Q: The target is the YppF-like protein from Bacillaceae, with this sequence: MSVQNLINAFNEVKGRKPATADELLDFVQVNYLRGSLSLYEYQNYFKELHAQGAKKPEYFPHEELKAF

The starting minibinder is: MINLLKRLLKRASRRFAKRYYYENPDKEILYKKLKKSLRKIKKKAEKVLKKIKKETGDPELIAAAQYVIRAIDIALFAADNSSPETILSVLYYL

Predicted complex (target, then binder):
């Protein structure tokens, strides 16, 4: 399963292209949590996005670490 | 029951983050301790899911328990891949 298929799915849902690999990783994570992706699919997407430089979902900024 | 699971997972994730970012620990040991805690919480979550299915079968409760189990699996996978940011993302989605 290719990252291009994931980009196409993002575009259909969000009405725009993803701005970063991190944003796309967040999209994958949400779909997995909601049951739309299997664990195997999530892990494969995770590995490919990390190879492209993704490191964190868009919705978890480092500022939340200050609450610790 | 499900709220307790969420609180346990949040606590484990926050404790990990505090140690990872503020205490400069041996990271191999830190990931090992996190995975041990996550596996214990997962076993509890699986028992809660089984109980919900047997006693009520309420689809909303089943979906909520499954969501928590999937969140634990994200954190376990992230620990195996040394991704502290992904471990912390669990806090956002709970």
């Amino acid at each position: 399963m290719s990252v291009q298929n994931l980009i196409n799915a993002f575009n259909e849902v969000k009405g725009r292209k993803p701005a970063t690999a991190d944003e796309l990783l967040d999209f994958v994570q949400v779909n997995y949590l909601r049951g739309s992706l299997s664990l195997y699919e999530y892990q494969n997407y995770f590995k490919e996005l990390h190879a492209q430089g993704a490191k964190k979902p868009e919705y978890f900024p480092h500022e939340e670490l200050k609450a610790f | 029951m499900i709220n307790l699971l969420k609180r346990l997972l949040k606590r484990a994730s926050r404790r990990f983050a505090k140690r990872y970012y503020y205490e400069n620990p041996d990271k191999e040991i830190l990931y090992k301790k996190l995975k041990k805690s996550l596996r214990k919480i997962k076993k509890k979550a699986e028992k809660v899911l089984k109980k919900i299915k047997k006693e009520t079968g309420d689809p909303e409760l089943i979906a909520a328990a499954q969501y928590v189990i999937r969140a634990i699996d994200i954190a376990l996978f992230a620990a195996d891949n040394s991704s502290p940011e992904t471990i912390l993302s669990v806090l956002y989605y709970l």

All structures and outcomes here are computed predictions, with no binding measurements behind them.

How should the binder mutant R14L with A71W rank against the starting design?

A: Far below it in predicted binding. In the starting binder, Arg14 on helix 1 rests against target Phe68, and Ala71 on helix 3 grazes target Leu33. The mutant cannot be placed reliably on the target. Tryptophan may be too big for the space around alanine, but the two swaps are not separated here.

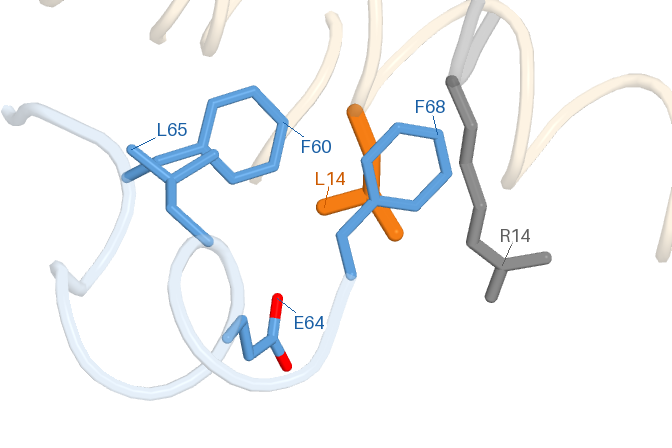
R14L near target Phe60, Glu64, Leu65 and Phe68, with the old side chain gray, the new one orange and target residues blue. Only one of the repeated predictions is pictured each time, with dashes for its possible hydrogen bonds; only those that persist from model to model count as bonds in the text.

Q: What's the verdict on R14Y?

A: Neutral, with predicted binding about unchanged. Binder Tyr14 keeps the contact with target Phe68 and also reaches Glu64 and Leu65. The ring covers more of the target to no evident benefit, so Arg14 stays.

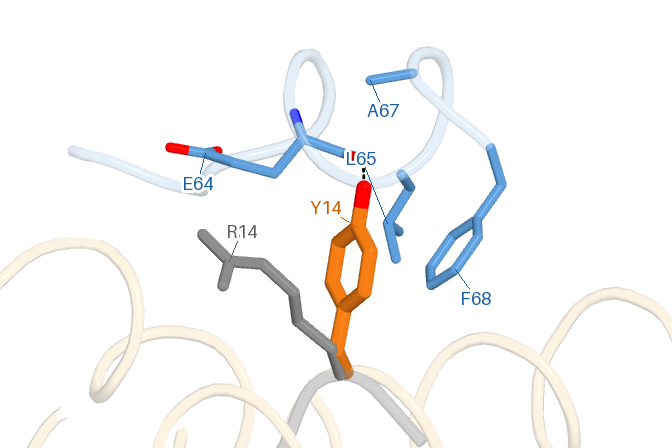
R14Y beside target Glu64, Leu65 and Phe68.

Q: Is the binder worse after Y21R and Y67A?

A: Yes, it is predicted to bind worse. Binder Tyr21 lies against target Leu65, and binder Tyr67 against target Leu33. After the swaps, Arg21 only brushes target Phe68 and Ala67 has no lasting contact. Binder Ile74, Leu88 and Tyr92 lose contacts too. Removing both rings plausibly loosens the fit, though neither swap can be blamed alone.

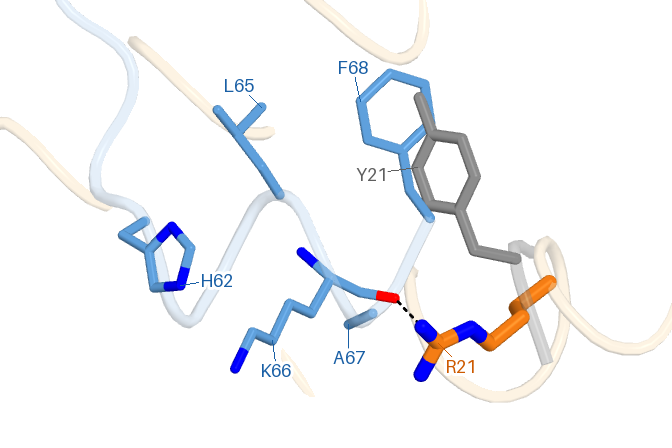
Y21R near target His62, Leu65 and Phe68.

Q: Is A71T an improvement or a regression?

A: A large predicted regression. Binder Ala71 sits just within reach of target Leu33, and with threonine there, no dependable binding arrangement emerges. Threonine branches close to the backbone and suits helices less well than alanine, so it may crowd this spot or disturb helix 3.

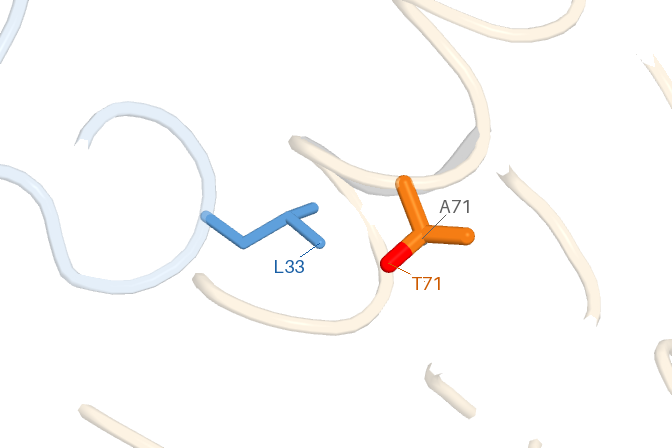
A71T next to target Leu33.

Q: True or false: I74P with F77R would cost the binder some binding.

A: True, the predicted loss is large. On helix 3, binder Ile74 nestles among target Gln29, Tyr32, Leu33 and Tyr42, while binder Phe77 meets target Tyr42, Gln43, Phe46 and Lys47. The mutant has no well-defined position on the target. Proline tends to break helices, and arginine brings charge to a largely aromatic patch, so either could be responsible.

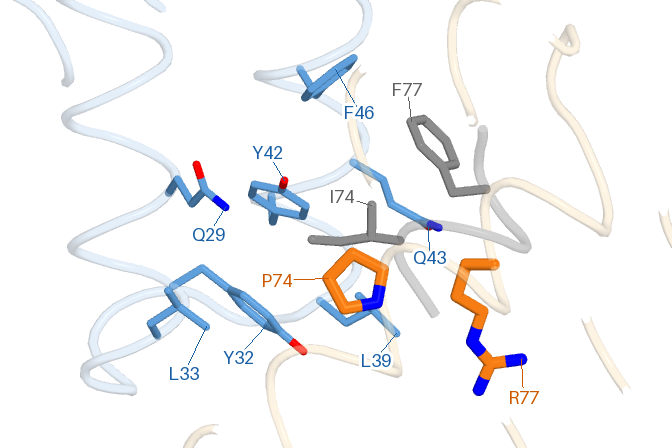
I74P and F77R facing target Gln29, Tyr32, Leu33, Tyr42 and Phe46.

Q: Is the L4K mutant a stronger binder?

A: No, it is expected to bind about as well. Neither leucine nor lysine at this helix 1 position stays in contact with the target, which probably explains why the added charge matters so little. The swap is not kept.

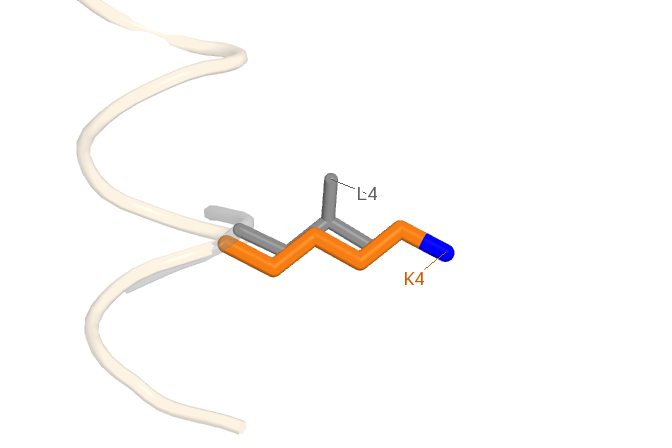
L4K on the binder, with no target residue close enough to draw.

Q: How should A71F with D73V rank against the best design so far?

A: Below it in predicted binding. Binder Ala71 lightly contacts target Leu33, and binder Asp73 skims target Tyr32 and Leu39. The mutant's placement is too uncertain to read new contacts. Every mutant with a larger residue at position 71 fares worse, suggesting limited room, although only threonine is tested alone.

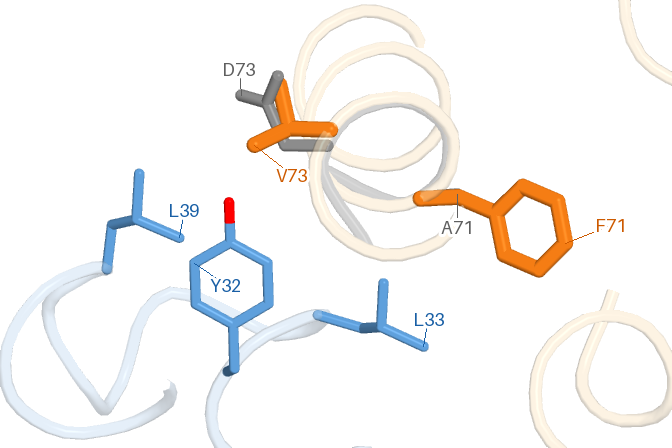
A71F and D73V near target Tyr32, Leu33 and Leu39.

Q: What's the verdict on T86F?

A: Unfavourable, with weaker predicted binding. Binder Thr86 on helix 4 touches target Phe46, and phenylalanine adds target Leu25 and Lys56. However, binder Ser89 loses its hydrogen bond to target Gln29, binder Glu85 leaves target Lys56, and binder Tyr92 changes partners. The ring seems to make room for itself at its neighbours' expense.

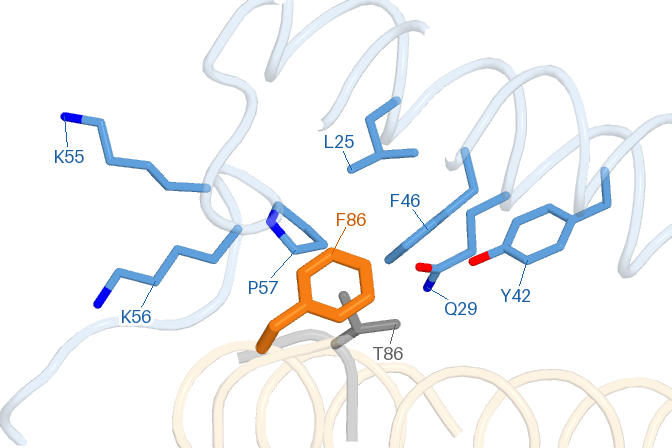
T86F among target Leu25, Gln29, Phe46 and Lys56.

Q: Is the binder worse after Y21F?

A: No, its modelled binding is about the same. Without the hydroxyl, binder residue 21 no longer holds against target Leu65, but binder Tyr22 takes up that contact, which may compensate. The starting sequence remains the best design so far.

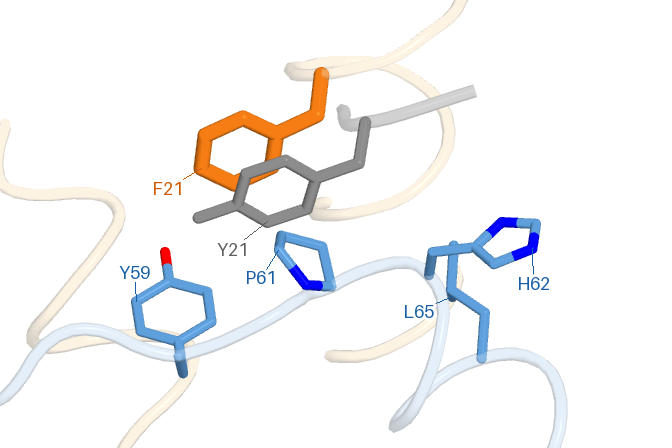
Y21F near target Tyr59, Pro61, His62 and Leu65.

Q: In terms of binding, is L88E an improvement or a regression?

A: A predicted improvement, and it becomes the best design so far. Binder Leu88 on helix 4 leans on target Phe60 and Leu65, whereas glutamate only grazes these, Pro61 and His62. Binder Tyr93 gains a hydrogen bond to target Gln29 and binder Tyr92 meets target Phe60, while binder Ile74 loses touch with Gln29. A water-loving side chain here may let helix 4 settle differently, so the benefit could come through its neighbours.

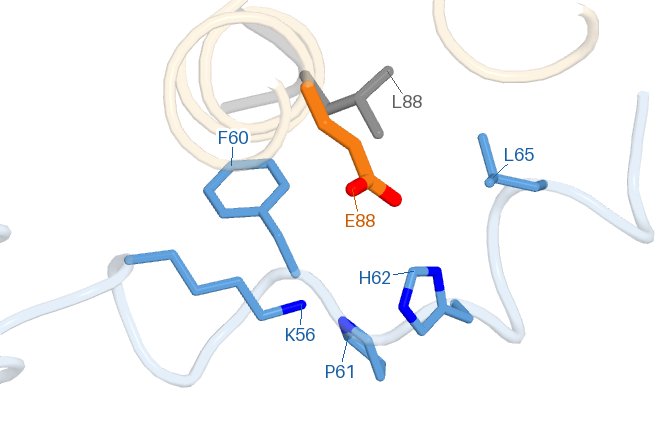
L88E beside target Phe60, Pro61, His62 and Leu65.

Q: True or false: adding F77V would cost some binding.

A: False, predicted binding is retained. Binder Val77 still meets target Tyr42, Gln43 and Phe46, giving up Lys47. Binder Arg70 now reaches target Gly35, and binder Asp73 settles against target Tyr32 and Leu39. A smaller hydrophobic residue appears sufficient, but without a gain this mutant is set aside.

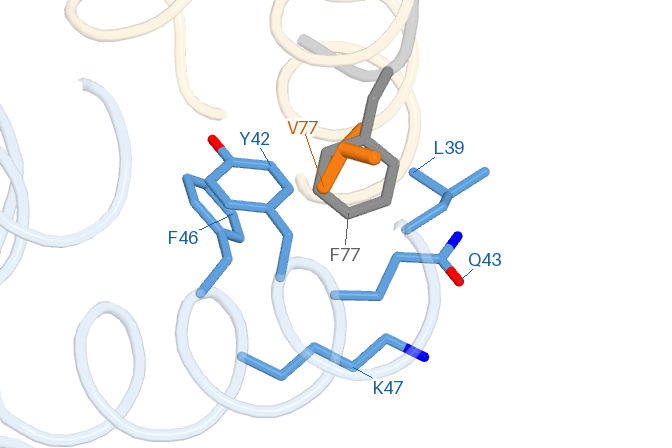
F77V facing target Tyr42, Gln43, Phe46 and Lys47.

Q: Is the mutant with R70L and Y93V a stronger binder?

A: No, it is predicted to be far weaker. Binder Arg70 lies along target Tyr32 and Leu33 and hydrogen-bonds to the Leu33 backbone. Binder Tyr93 hydrogen-bonds to target Asp26 and Gln29. Neither replacement side chain can form such bonds, which may be why no trustworthy complex emerges. Each swap's share is unknown.

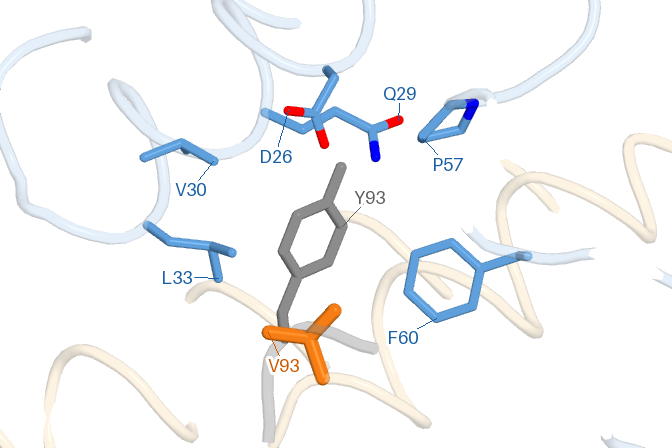
Y93V laid onto the earlier design's pose, near target Asp26, Gln29, Val30 and Leu33.

Q: How should S13I with F77V rank against the best design so far?

A: Above it in predicted binding, so both swaps are carried forward with L88E. Binder Val77 again contacts target Tyr42, Gln43 and Phe46, while binder Arg70, Asp73 and Ile74 gain contact with target Gly35, Tyr32 and Gln29, respectively. Since F77V alone is neutral, S13I seems to matter, by itself or in combination. Binder position 13, on helix 1, has no persistent target contact before or after, so contacts do not explain its role.

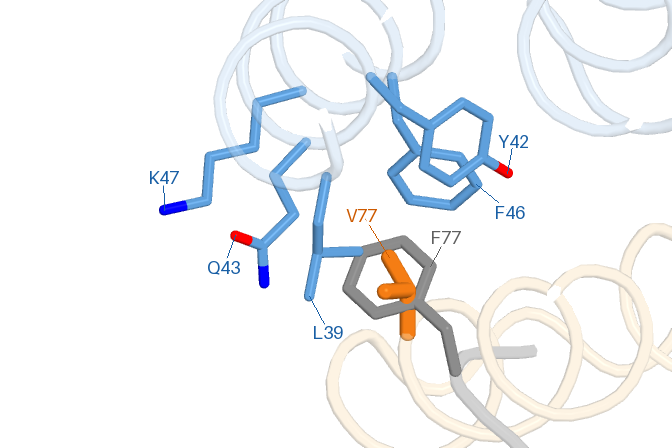
F77V with target Leu39, Tyr42, Gln43 and Phe46.

Q: What's the verdict on R70I with E85L?

A: Unfavourable, with far weaker predicted binding and no reliable placement. Isoleucine cannot reproduce the hydrogen bond from binder Arg70 to the target Leu33 backbone. Leucine removes the negative charge of binder Glu85 beside target Lys55 and Lys56. Both mutants lacking Arg70 fare badly, which suggests it matters, but each carries another swap.

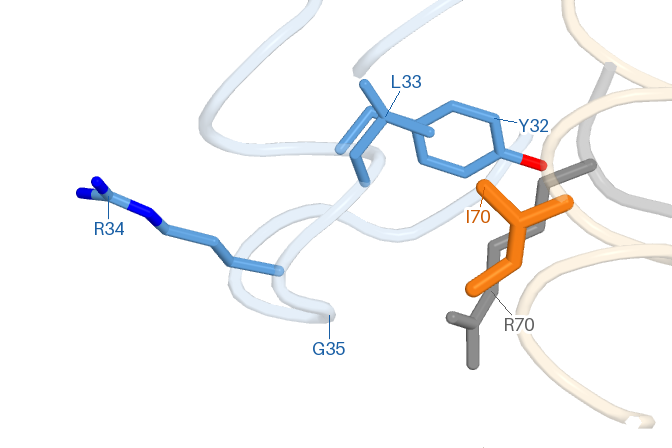
R70I near target Tyr32, Leu33, Arg34 and Gly35.

Q: Is the binder worse after D73E?

A: No, it is predicted to bind about the same. Binder Glu73 stays against target Tyr32 and Leu39 but lacks aspartate's hydrogen bond to Tyr32. That bond therefore looks dispensable when the other contacts remain. Asp73 stays.

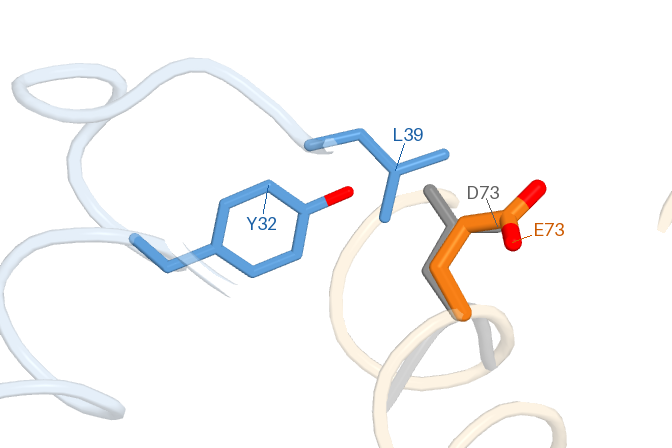
D73E beside target Tyr32 and Leu39.

Q: Is Y67F an improvement or a regression?

A: Neither, its computed binding is on par. Binder Phe67 keeps target Leu33 and adds Leu65 and Phe68, while binder Tyr92 reaches target Lys56. The hydroxyl seems unnecessary among these nonpolar partners, but the wider contact brings no clear gain, and Tyr67 is kept.

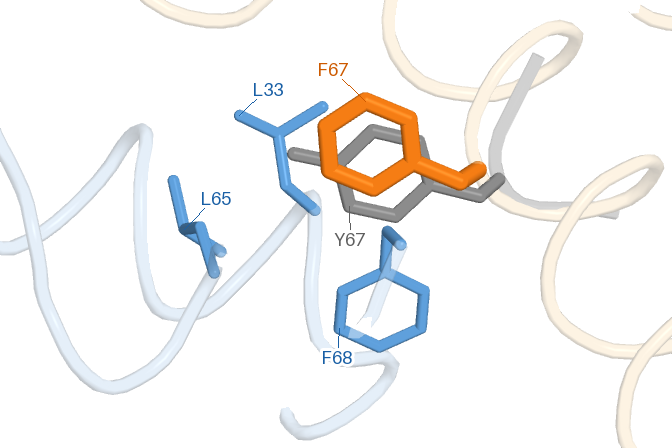
Y67F among target Leu33, Leu65 and Phe68.

Q: True or false: A78S would cost some binding.

A: False, binding is expected to hold. Binder Ala78 on helix 3 only just reaches target Phe46, and serine sits more fully against it. The small hydroxyl is apparently tolerated without helping, so the swap is not kept.

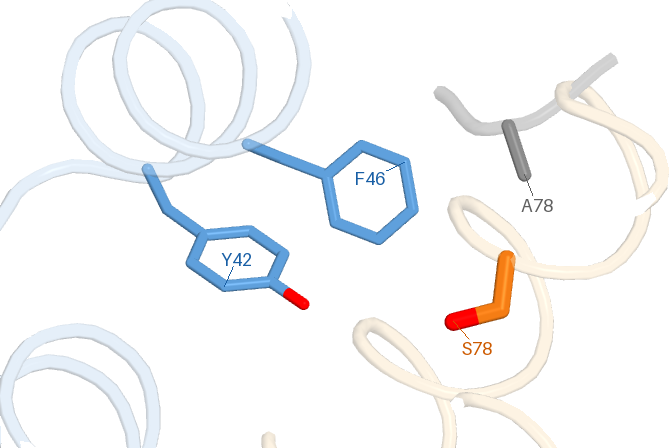
A78S near target Tyr42 and Phe46.

Q: Is the mutant with L4K and I74A a stronger binder?

A: No, its predicted binding is far weaker. Binder Ala74 keeps target Tyr32 and Tyr42 but no longer reaches Gln29 or Leu33. Hydrogen bonds from binder Asp73 to target Tyr32 and binder Tyr93 to target Gln29 vanish, though binder Arg70 gains hydrogen bonding with Tyr32. L4K lies off the interface and is neutral alone in the starting design, so the likely cause is losing the isoleucine's hydrophobic bulk.

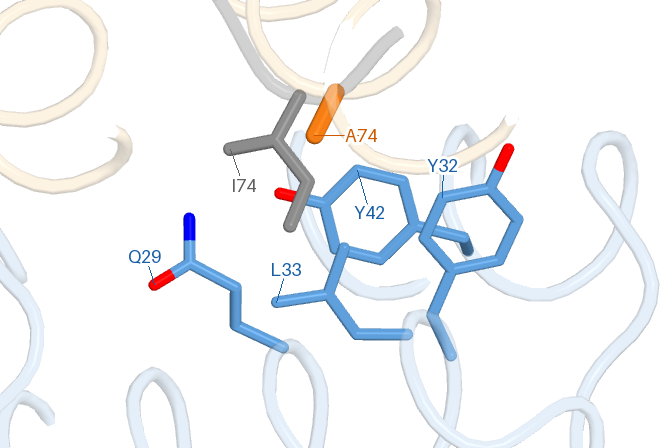
I74A among target Gln29, Tyr32, Leu33 and Tyr42.

Q: How should D73N with Y93R rank against the best design so far?

A: Level with it in predicted binding, so neither swap is kept. Binder Asn73 preserves the hydrogen bond to target Tyr32 and the contact with Leu39. Binder Arg93 replaces tyrosine's hydrogen bond to target Asp26 with a salt bridge, while still bonding to Gln29 and touching Leu33. Different side chains appear able to do the same jobs.

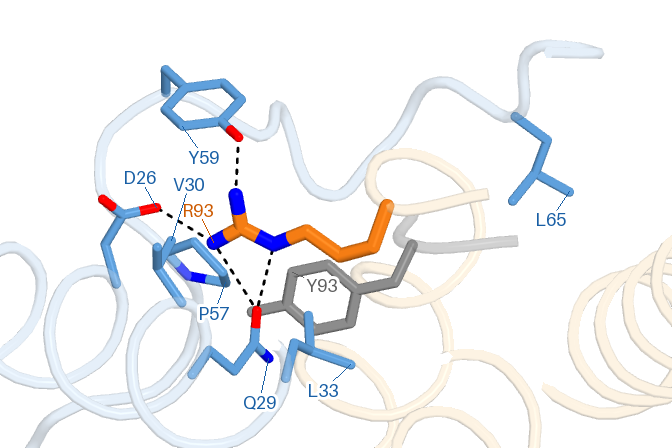
Y93R near target Asp26, Gln29 and Leu33.

Q: Which design comes out best overall?

A: The one carrying S13I, F77V and L88E. It is predicted to bind far better than the start, with a confidently modelled interface. Its sequence is: MINLLKRLLKRAIRRFAKRYYYENPDKEILYKKLKKSLRKIKKKAEKVLKKIKKETGDPELIAAAQYVIRAIDIALVAADNSSPETIESVLYYL

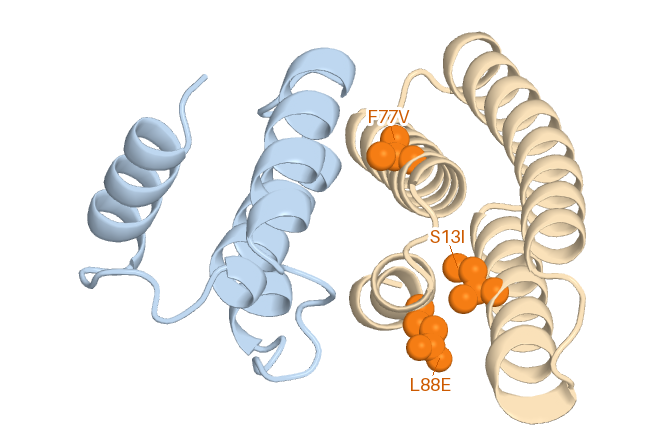
The whole final complex, with the target pale blue, the binder pale orange and side chains that differ from the start as orange spheres.

Q: What does this target want from a binder?

A: The predictions favour an interface carried by binder helices 3 and 4. On helix 3, they favour a substantial hydrophobic residue, Ile74, among target Gln29, Tyr32, Leu33 and Tyr42, with valine or phenylalanine at 77 against target Tyr42 and Phe46. Binder position 71 appears best kept small, and Arg70 probably helps by bonding to the target backbone. Binder position 67 accepts tyrosine or phenylalanine, and 73 accepts aspartate, glutamate or asparagine.

On helix 4, the favoured side chains are more polar: Glu85 beside target Lys55 and Lys56, compact Thr86 against target Phe46, Ser89 bonding to target Gln29, and glutamate over leucine at 88. Binder position 93 suits a long hydrogen-bond donor, tyrosine or arginine, that reaches target Asp26 and Gln29. Away from the interface, binder Ile13 is favoured alongside Val77.

The predictions argue against enlarging binder position 71, shrinking 74 or putting a bulky ring at 86. Paired swaps also caution against proline at 74 with arginine at 77, aliphatic replacements for Arg70 together with Glu85 or Tyr93, and removing the rings at both 21 and 67.